User: The target is an N-acetyltransferase from a Candidatus Heimdallarchaeota archaeon.

Target sequence: MKPKIRLATAYDIDAVFEIEKLCFNKLEQFDKNFFYLFLMRRNFEIFFVATIEDEAQESKLVGFIIAYLNKIGNYEIATVNVHPDFRNQRIGLELMVELEKAIKIIIPELVKSKKIDENSQNIIIELTVHDKNDTAIALYDKLEYKRLETIPNYYQKGKNGIRMIKSLKLK

Starting minibinder: MRDLSGLSIEEISKIMREAQERVQEMEENPEKLSGKIRDEYDELEELLDEGIAELVRRRRENQ

The predicted pose of the binder on its target:
């Protein structure tokens, strides 16, 4: 079962929100309007969905990834989510791979729009992950993200974050 | 610049929705983006960036 990865549209938001509800408790969920903002903002956000065909040949949304360009010109991964029933099928990995490909494609436009320095030869992707989230850390390690620092009490007292980064070079 | 860390998700979401609505109105009339109006636009964009970062920070606590 190989996923297809494409840009999200407004028609995907209900299904994206259903996955959000499965993955996060009510106090930490993005709401539908917040997901809609990632479709409407004009700041080089990347919002992909992953779909598969089920047994009835119906397309089913099973995962998504969102990244945004922060103020220093780095991409930050906001979330990568996979429907719990479809985990361990490399969907998260493929979402990350497509994100990296998309970032490389848009670098010239980022330079033209002065979002990054015209002399830049790379772009940084960064994220922060809970230091106890071994599954996510293993995924990012596999994708060659490097651990930059531990941020004490990032989430709350005693709950640390690990900042991880990857440099993508222009060829 | 607001400190969002003490606000609920609902409060942050409301602030961000209002900011985005204002930004969209301003983007419909880009010829008017100068002086104090441009300063307001830049502040609202910064608020949106900060709101996204704070809400993203909160979600990773429960993964």
């Amino acid at each position: 079962m190989k996923p297809k990865i494409r840009l999200a549209t407004a028609y995907d938001i209900d299904a994206v929100f259903e996955i959000e509800k499965l993955c996060f408790n009510k106090l930490e969920q993005f709401d539908k309007n917040f997901f809609y903002l990632f479709l409407m903002r004009r700041n080089f956000e990347i919002f992909f969905v992953a779909t598969i065909e089920d047994e009835a040949q119906e397309s089913k949304l099973v995962g998504f990834i969102i990244a945004y360009l922060n103020k220093i010109g780095n991409y930050e991964i906001a979330t990568v989510n996979v429907h719990p029933d479809f985990r361990n099928q490399r969907i998260g990995l493929e979402l990350m791979v497509e994100l990296e490909k998309a970032i490389k494609i848009i670098i010239p436009e980022l330079v033209k729009s002065k979002k990054i320095d015209e002399n830049s030869q790379n772009i940084i992707i960064e994220l922060t992950v809970h230091d106890k989230n071994d599954t996510a850390i293993a995924l990012y390690d596999k994708l060659e993200y490097k651990r930059l620092e531990t941020i004490p009490n990032y989430y709350q007292k005693g709950k640390n974050g690990i900042r991880m980064i990857k440099s993508l070079k222009l060829k | 610049m607001r400190d969002l860390s003490g606000l609920s998700i609902e409060e942050i979401s409301k602030i961000m929705r209002e900011a985005q609505e204002r930004v969209q109105e301003m983007e419909e009339n880009p010829e008017k983006l100068s002086g104090k109006i441009r300063d307001e636009y830049d502040e609202l964009e910064e608020l949106l960036d900060e709101g996204i970062a704070e809400l993203v920070r909160r979600r990773r606590e429960n993964q």

Advisor: All structures and binding outcomes here are computed, and none rests on an experiment.

User: With the starting design as the baseline, estimate whether R60E improves, impairs or maintains binding.

Advisor: It likely maintains it. Arg60, in the binder's second helix, lies against the target's Thr128 and Tyr155, and glutamate keeps only Tyr155. Neither the positive charge nor the threonine contact seems essential. The baseline stays.

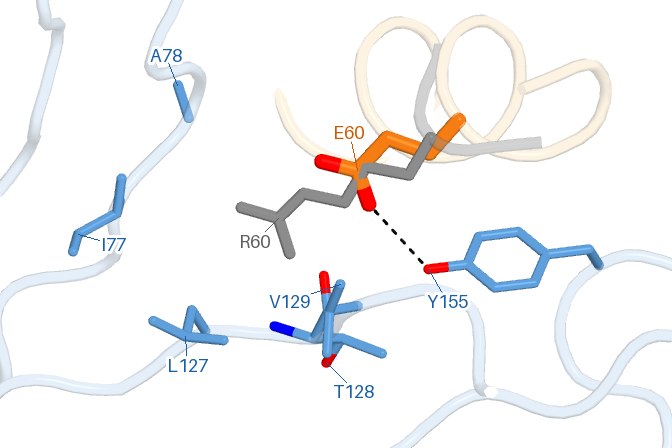
R60E near the target's Thr128 and Tyr155, with the old side chain gray, the new one orange and target residues blue. In every panel, a dashed line is a polar contact in that particular model; the text goes by what most predictions agree on, which may be fewer bonds.

User: How would Q63N change the interaction with the target?

Advisor: It likely wouldn't change it. The binder's last residue only grazes the target, at Thr79 and Asn133 as glutamine and at Cys23, Phe24 and Asn133 as asparagine. A new hydrogen bond from binder Ser13 to target Asp31 brings no evident benefit, and Gln63 stays.

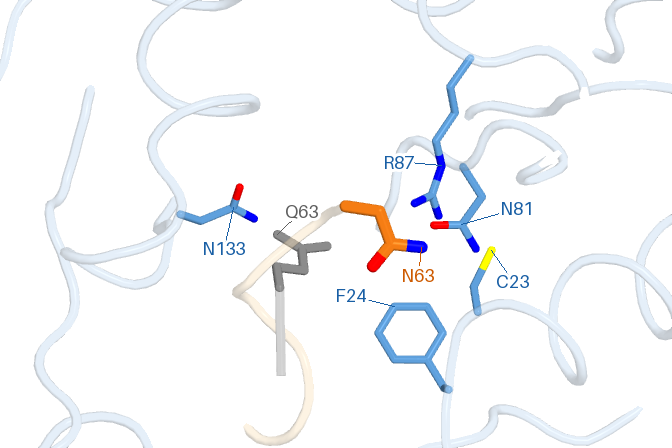
Q63N near target Cys23, Phe24 and Asn133, with the old binder laid onto the new pose.

User: Would Q24W+L55M be a step backward for this binder?

Advisor: No, the prediction is more like standing still. In the first helix, tryptophan settles against the target's Met40, which Gln24 only brushes. In the second, methionine covers the target's Phe30 and Phe34 as Leu55 does, one hydrophobic chain standing in for another. The Ser13 bond to target Asp31 appears again, but neither replacement is kept.

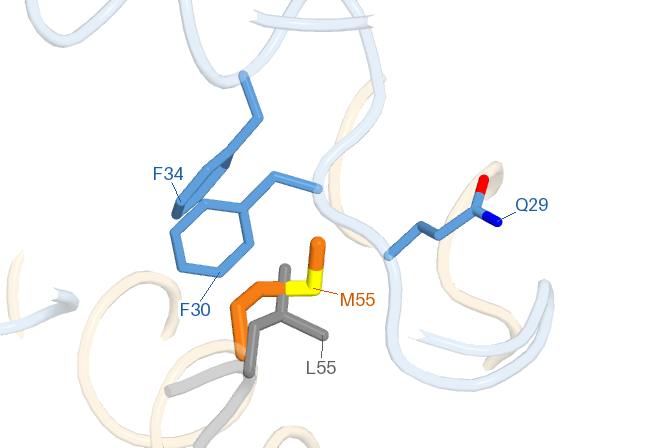
L55M beside target Gln29, Phe30 and Phe34.

User: Would the M16R+R57F mutant be a stronger or a weaker candidate?

Advisor: Weaker, it seems, and it yields no reliable model of the complex. In the baseline, Met16 of the first helix touches the target's Phe34, while Arg57 of the second rests on target Tyr154 and hydrogen-bonds to its backbone. Arginine brings charge to a hydrophobic contact, and a phenylalanine side chain cannot make that bond. Either could be responsible, and both are dropped.

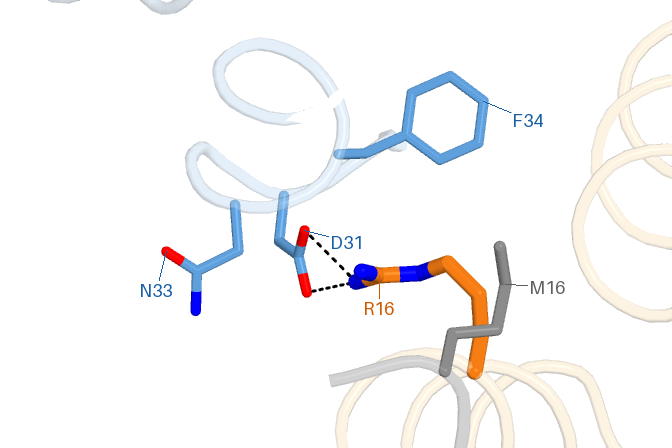
M16R with target Asp31, Asn33 and Phe34.

User: Assess whether R60N is likely to gain or lose affinity.

Advisor: It is likely to gain affinity, and becomes the baseline. Like glutamate, asparagine keeps the target's Tyr155 and gives up Thr128, so its own contacts don't explain the gain. The shorter chain may let its neighbors settle closer: binder Val56 now reaches target Phe30, Arg57 reaches Tyr155, and Glu61 reaches Gln156. Meanwhile, binder Met16 and Arg17 lose touch with target Phe34 and Asn33.

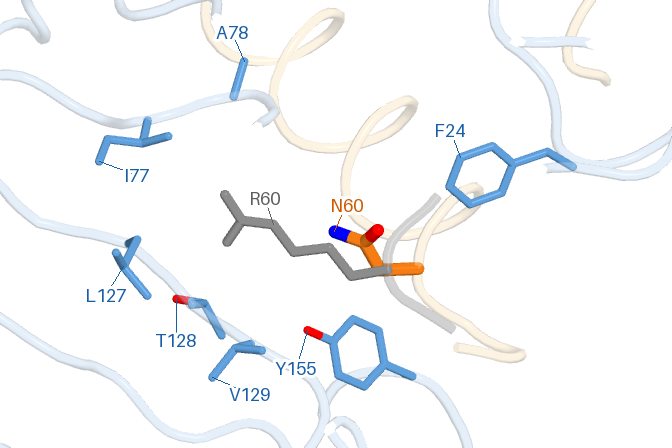
R60N among target Phe24, Thr128 and Tyr155.

User: Does I52A improve, impair or maintain binding?

Advisor: It likely impairs it severely, with no dependable binding pose. Ile52, in the second helix, sits among the target's Phe34, Leu37, Phe38 and Tyr68. Alanine is presumably too small to fill this hydrophobic patch, so the isoleucine stays.

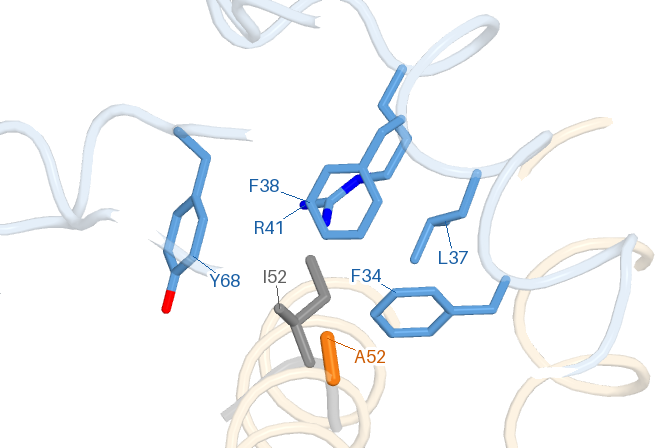
I52A amid target Phe34, Leu37, Phe38 and Tyr68.

User: How would R57Q change the interaction?

Advisor: It is predicted to weaken it. Binder Arg57 lies along the target's Tyr154 and Tyr155 and hydrogen-bonds to the backbone of both. Glutamine only touches Tyr154, probably lacking the reach for those bonds. Binder Asn60 and Glu61 also leave Tyr155, and Glu61 leaves Gln156. New contacts from Asn60 to target Glu28 and from Gln63 to target Arg87 don't compensate. Arg57 stays.

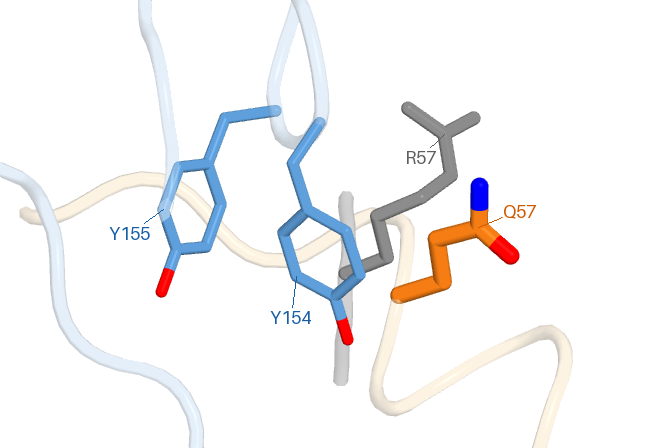
R57Q beside target Tyr154 and Tyr155.

User: Would E61F be a step backward?

Advisor: Yes, predicted binding worsens. In the binder's tail, phenylalanine touches the target's Tyr155 and Gln156 just as Glu61 does. Binder Met16 regains target Phe34, but Asn62 loses a hydrogen bond to target Lys159. The ring may unsettle the tail without finding new partners, and it is not kept.

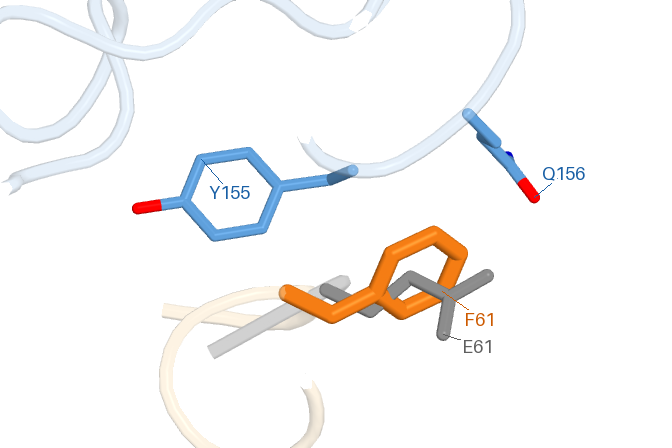
E61F beside target Tyr155 and Gln156.

User: Is Q20N a stronger or a weaker candidate?

Advisor: Much weaker, by the prediction. Gln20, in the first helix, spans the target's Leu37 and Arg41. The shorter asparagine reaches only Leu37, while binder Ile9 picks up target Leu27. That small shift hardly explains so large a drop, though asparagine's poorer fit to helices may contribute. Gln20 stays.

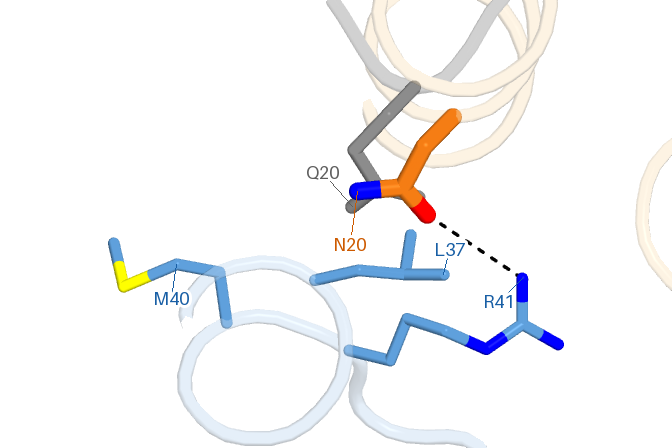
Q20N near target Leu37, Met40 and Arg41.

User: Is Q20P likely to gain or lose affinity?

Advisor: It is likely to lose a great deal, and no trustworthy complex emerges. Proline lacks the backbone hydrogen that a helix needs, so it may distort the stretch facing the target's Leu37 and Arg41. The baseline is unchanged.

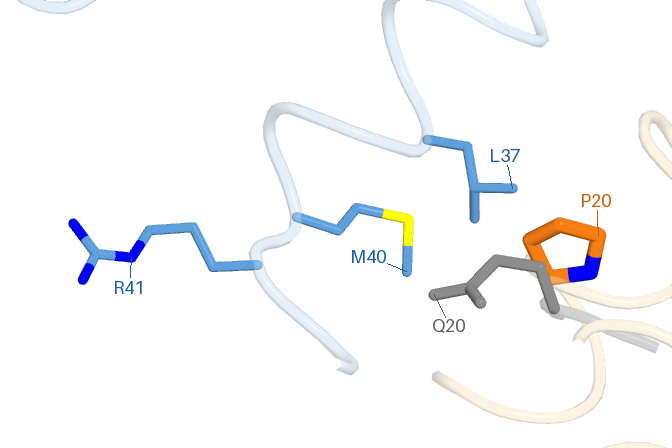
Q20P with target Leu37, Met40 and Arg41.

User: Estimate whether I9K+D49E improves, impairs or maintains binding.

Advisor: It likely improves it, and the pair joins the baseline. Early in the first helix, Ile9 only skims the target's Leu27, whereas lysine hydrogen-bonds to the backbone of target Lys26 and Gln29. In the second helix, Asp49 has a salt bridge to target Arg41. The longer glutamate trades it for contact with target Asn70 and Lys71, including a hydrogen bond to the Lys71 backbone. Both plausibly help, but their shares can't be separated.

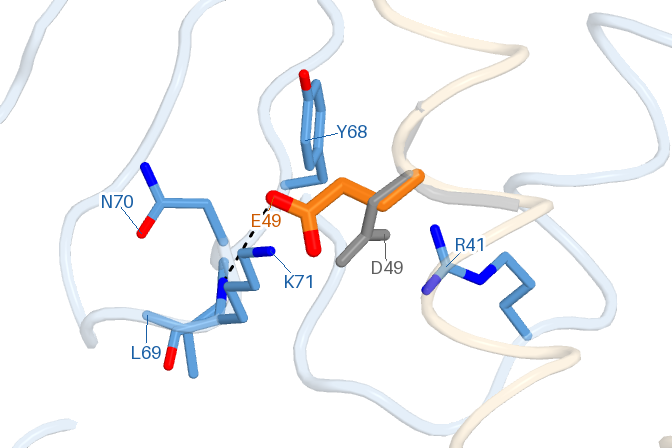
D49E among target Arg41, Asn70 and Lys71.

User: How would R58Y+E61Y change the interaction?

Advisor: It is expected to weaken it greatly. Position 58, late in the second helix, stays peripheral, brushing target Glu28 as arginine and Leu27 as tyrosine. Tyr61 still touches the target's Tyr155 and Gln156 but loses Glu61's hydrogen bond to Gln156. Binder Arg57 also loses its backbone bonds to target Tyr154 and Tyr155 and its packing against Tyr155, which may be the main cost. Neither tyrosine can be blamed alone, and neither is kept.

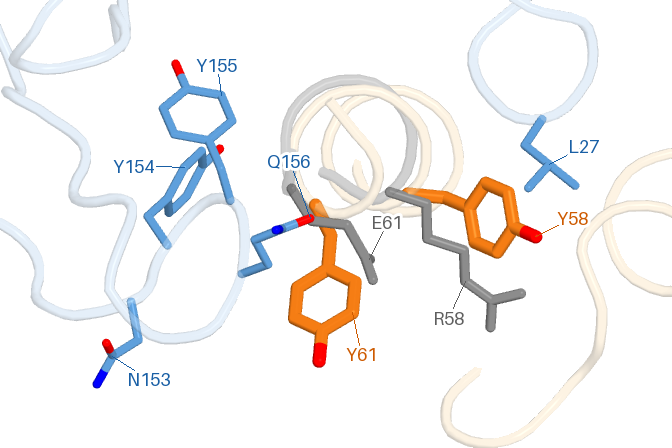
R58Y+E61Y near target Leu27, Tyr154, Tyr155 and Gln156, with the old binder laid onto the new pose.

User: Would R59D be a step backward?

Advisor: Yes, a large one in the prediction, leaving no convincing pose. Arg59, near the end of the second helix, forms a salt bridge with the target's Glu20, hydrogen-bonds to Thr79 and nestles against Phe24, Glu28 and Phe30. Aspartate is much shorter and would probably be repelled by those glutamates. Arg59 stays.

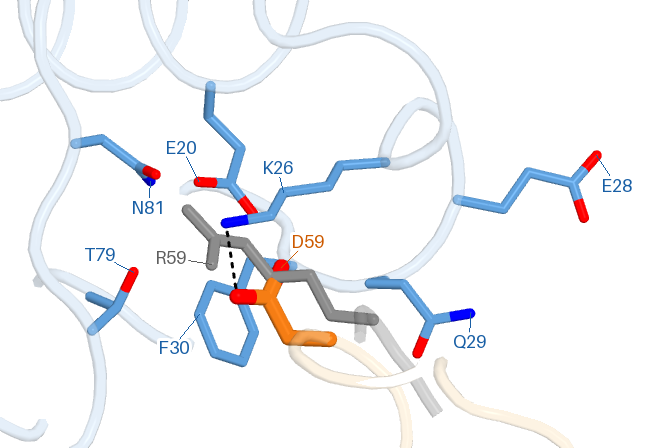
R59D among target Glu20, Glu28, Phe30 and Thr79.

User: Would N60D be a stronger or a weaker candidate?

Advisor: Neither; it seems equivalent. Aspartate is about the size of asparagine and keeps the contact with target Tyr155. Together with the earlier replacements here, this suggests that length matters more than charge. Asn60 stays.

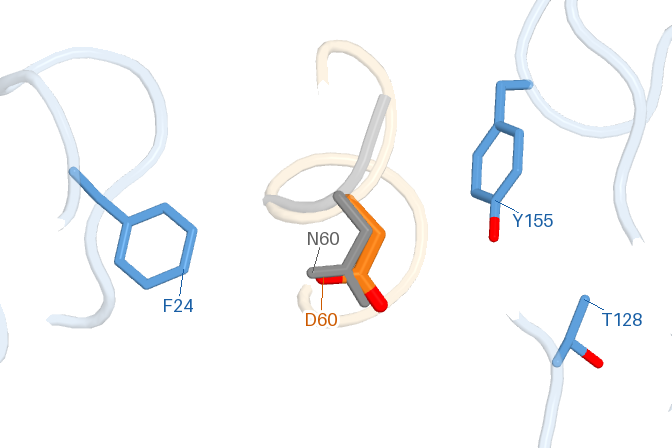
N60D near target Phe24, Thr128 and Tyr155.

User: Assess whether Q20W+E49F is likely to gain or lose affinity.

Advisor: It is likely to lose affinity. Trp20 adds the target's Met40 and Arg42 to Gln20's contact with Leu37. Phe49 adds target Asn43 and Tyr68 to Asn70 and Lys71, but gives up the hydrogen bond to the Lys71 backbone. Binder Glu45 switches its salt bridge from target Arg41 to Arg42, which binder Glu27 also engages, and binder Met16 regains target Phe34. The wider contact may not repay the disturbed polar bonds, though the cause can't be pinned on either replacement. Both are dropped.

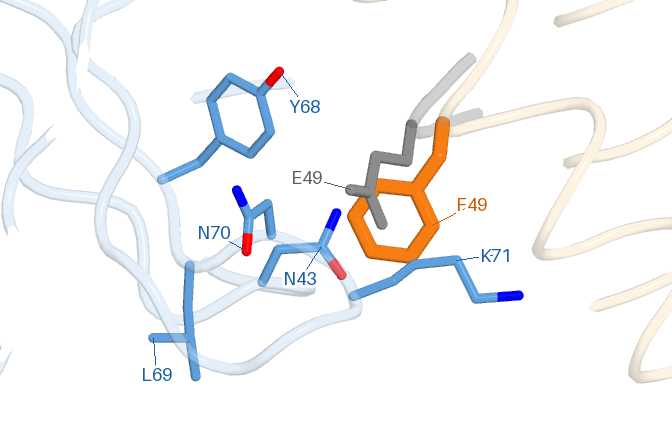
E49F among target Asn43, Tyr68, Asn70 and Lys71.

User: Does A53R improve, impair or maintain binding?

Advisor: It likely improves it, and enters the baseline. Ala53, in the second helix, scarcely reaches the target's Tyr68, while arginine extends to a salt bridge with target Glu76. Binder Glu49 now also lies near Glu76, and the arginine may soften the repulsion between them.

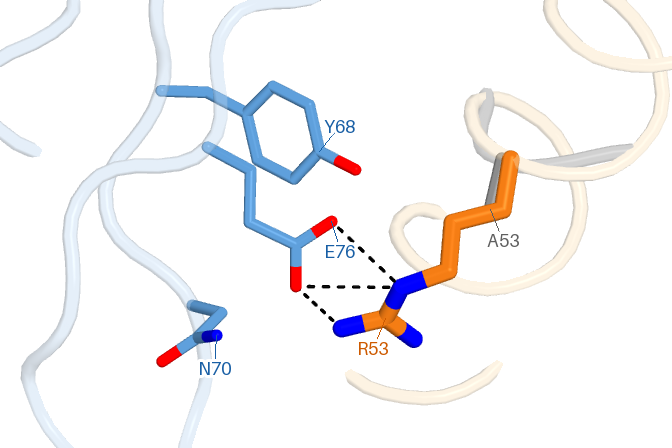
A53R near target Tyr68, Asn70 and Glu76.

User: How would E61A change the interaction?

Advisor: It likely wouldn't change it. Alanine keeps the contact that binder Glu61 makes with target Tyr155, so the carboxylate seems dispensable in this baseline. With no predicted gain, Glu61 stays.

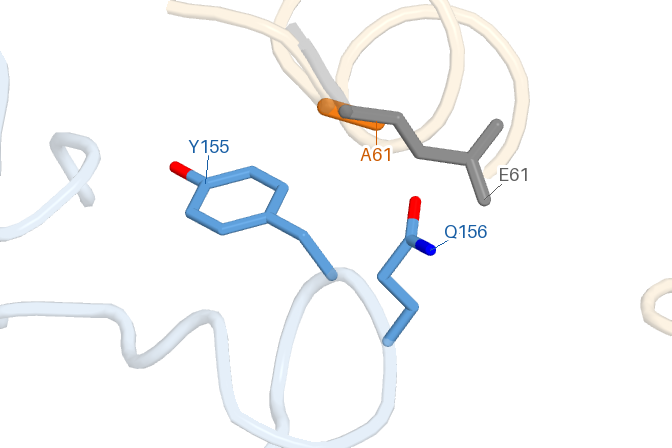
E61A beside target Tyr155 and Gln156.

User: Which design is best overall, and what does this target want from a binder?

Advisor: The best carries I9K+D49E+A53R+R60N. Its interface is modelled with confidence, and it is predicted to bind far better than the start.

Final sequence: MRDLSGLSKEEISKIMREAQERVQEMEENPEKLSGKIRDEYDELEELLEEGIRELVRRRNENQ

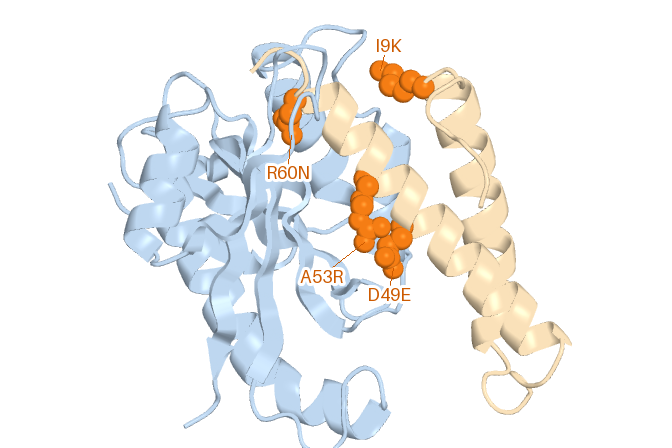
The whole final complex, with the target pale blue, the binder pale orange and side chains that differ from the start as orange spheres.

The predictions favor an interface carried mostly by the binder's second helix. It needs a large hydrophobic side chain at 52, against the target's Phe34, Leu37, Phe38 and Tyr68, with Leu55 and Val56 covering the nearby target phenylalanines. Arginine suits 53 for target Glu76, 57 for the backbone of target Tyr154 and Tyr155, and 59 for target Glu20 and Thr79. Binder Glu45 and Glu46 pair with target Arg41 and Lys71.

Around that core, the models prefer a short polar residue at 60, glutamine at 20, and Lys9 together with Glu49, both bonding to the target's backbone. They disfavor shrinking Ile52, shortening Arg57, an acid at 59, and asparagine or proline at 20. Position 61 tolerates alanine, but both mutants with an aromatic ring there fare worse, and no aromatic replacement tried anywhere brings a predicted gain.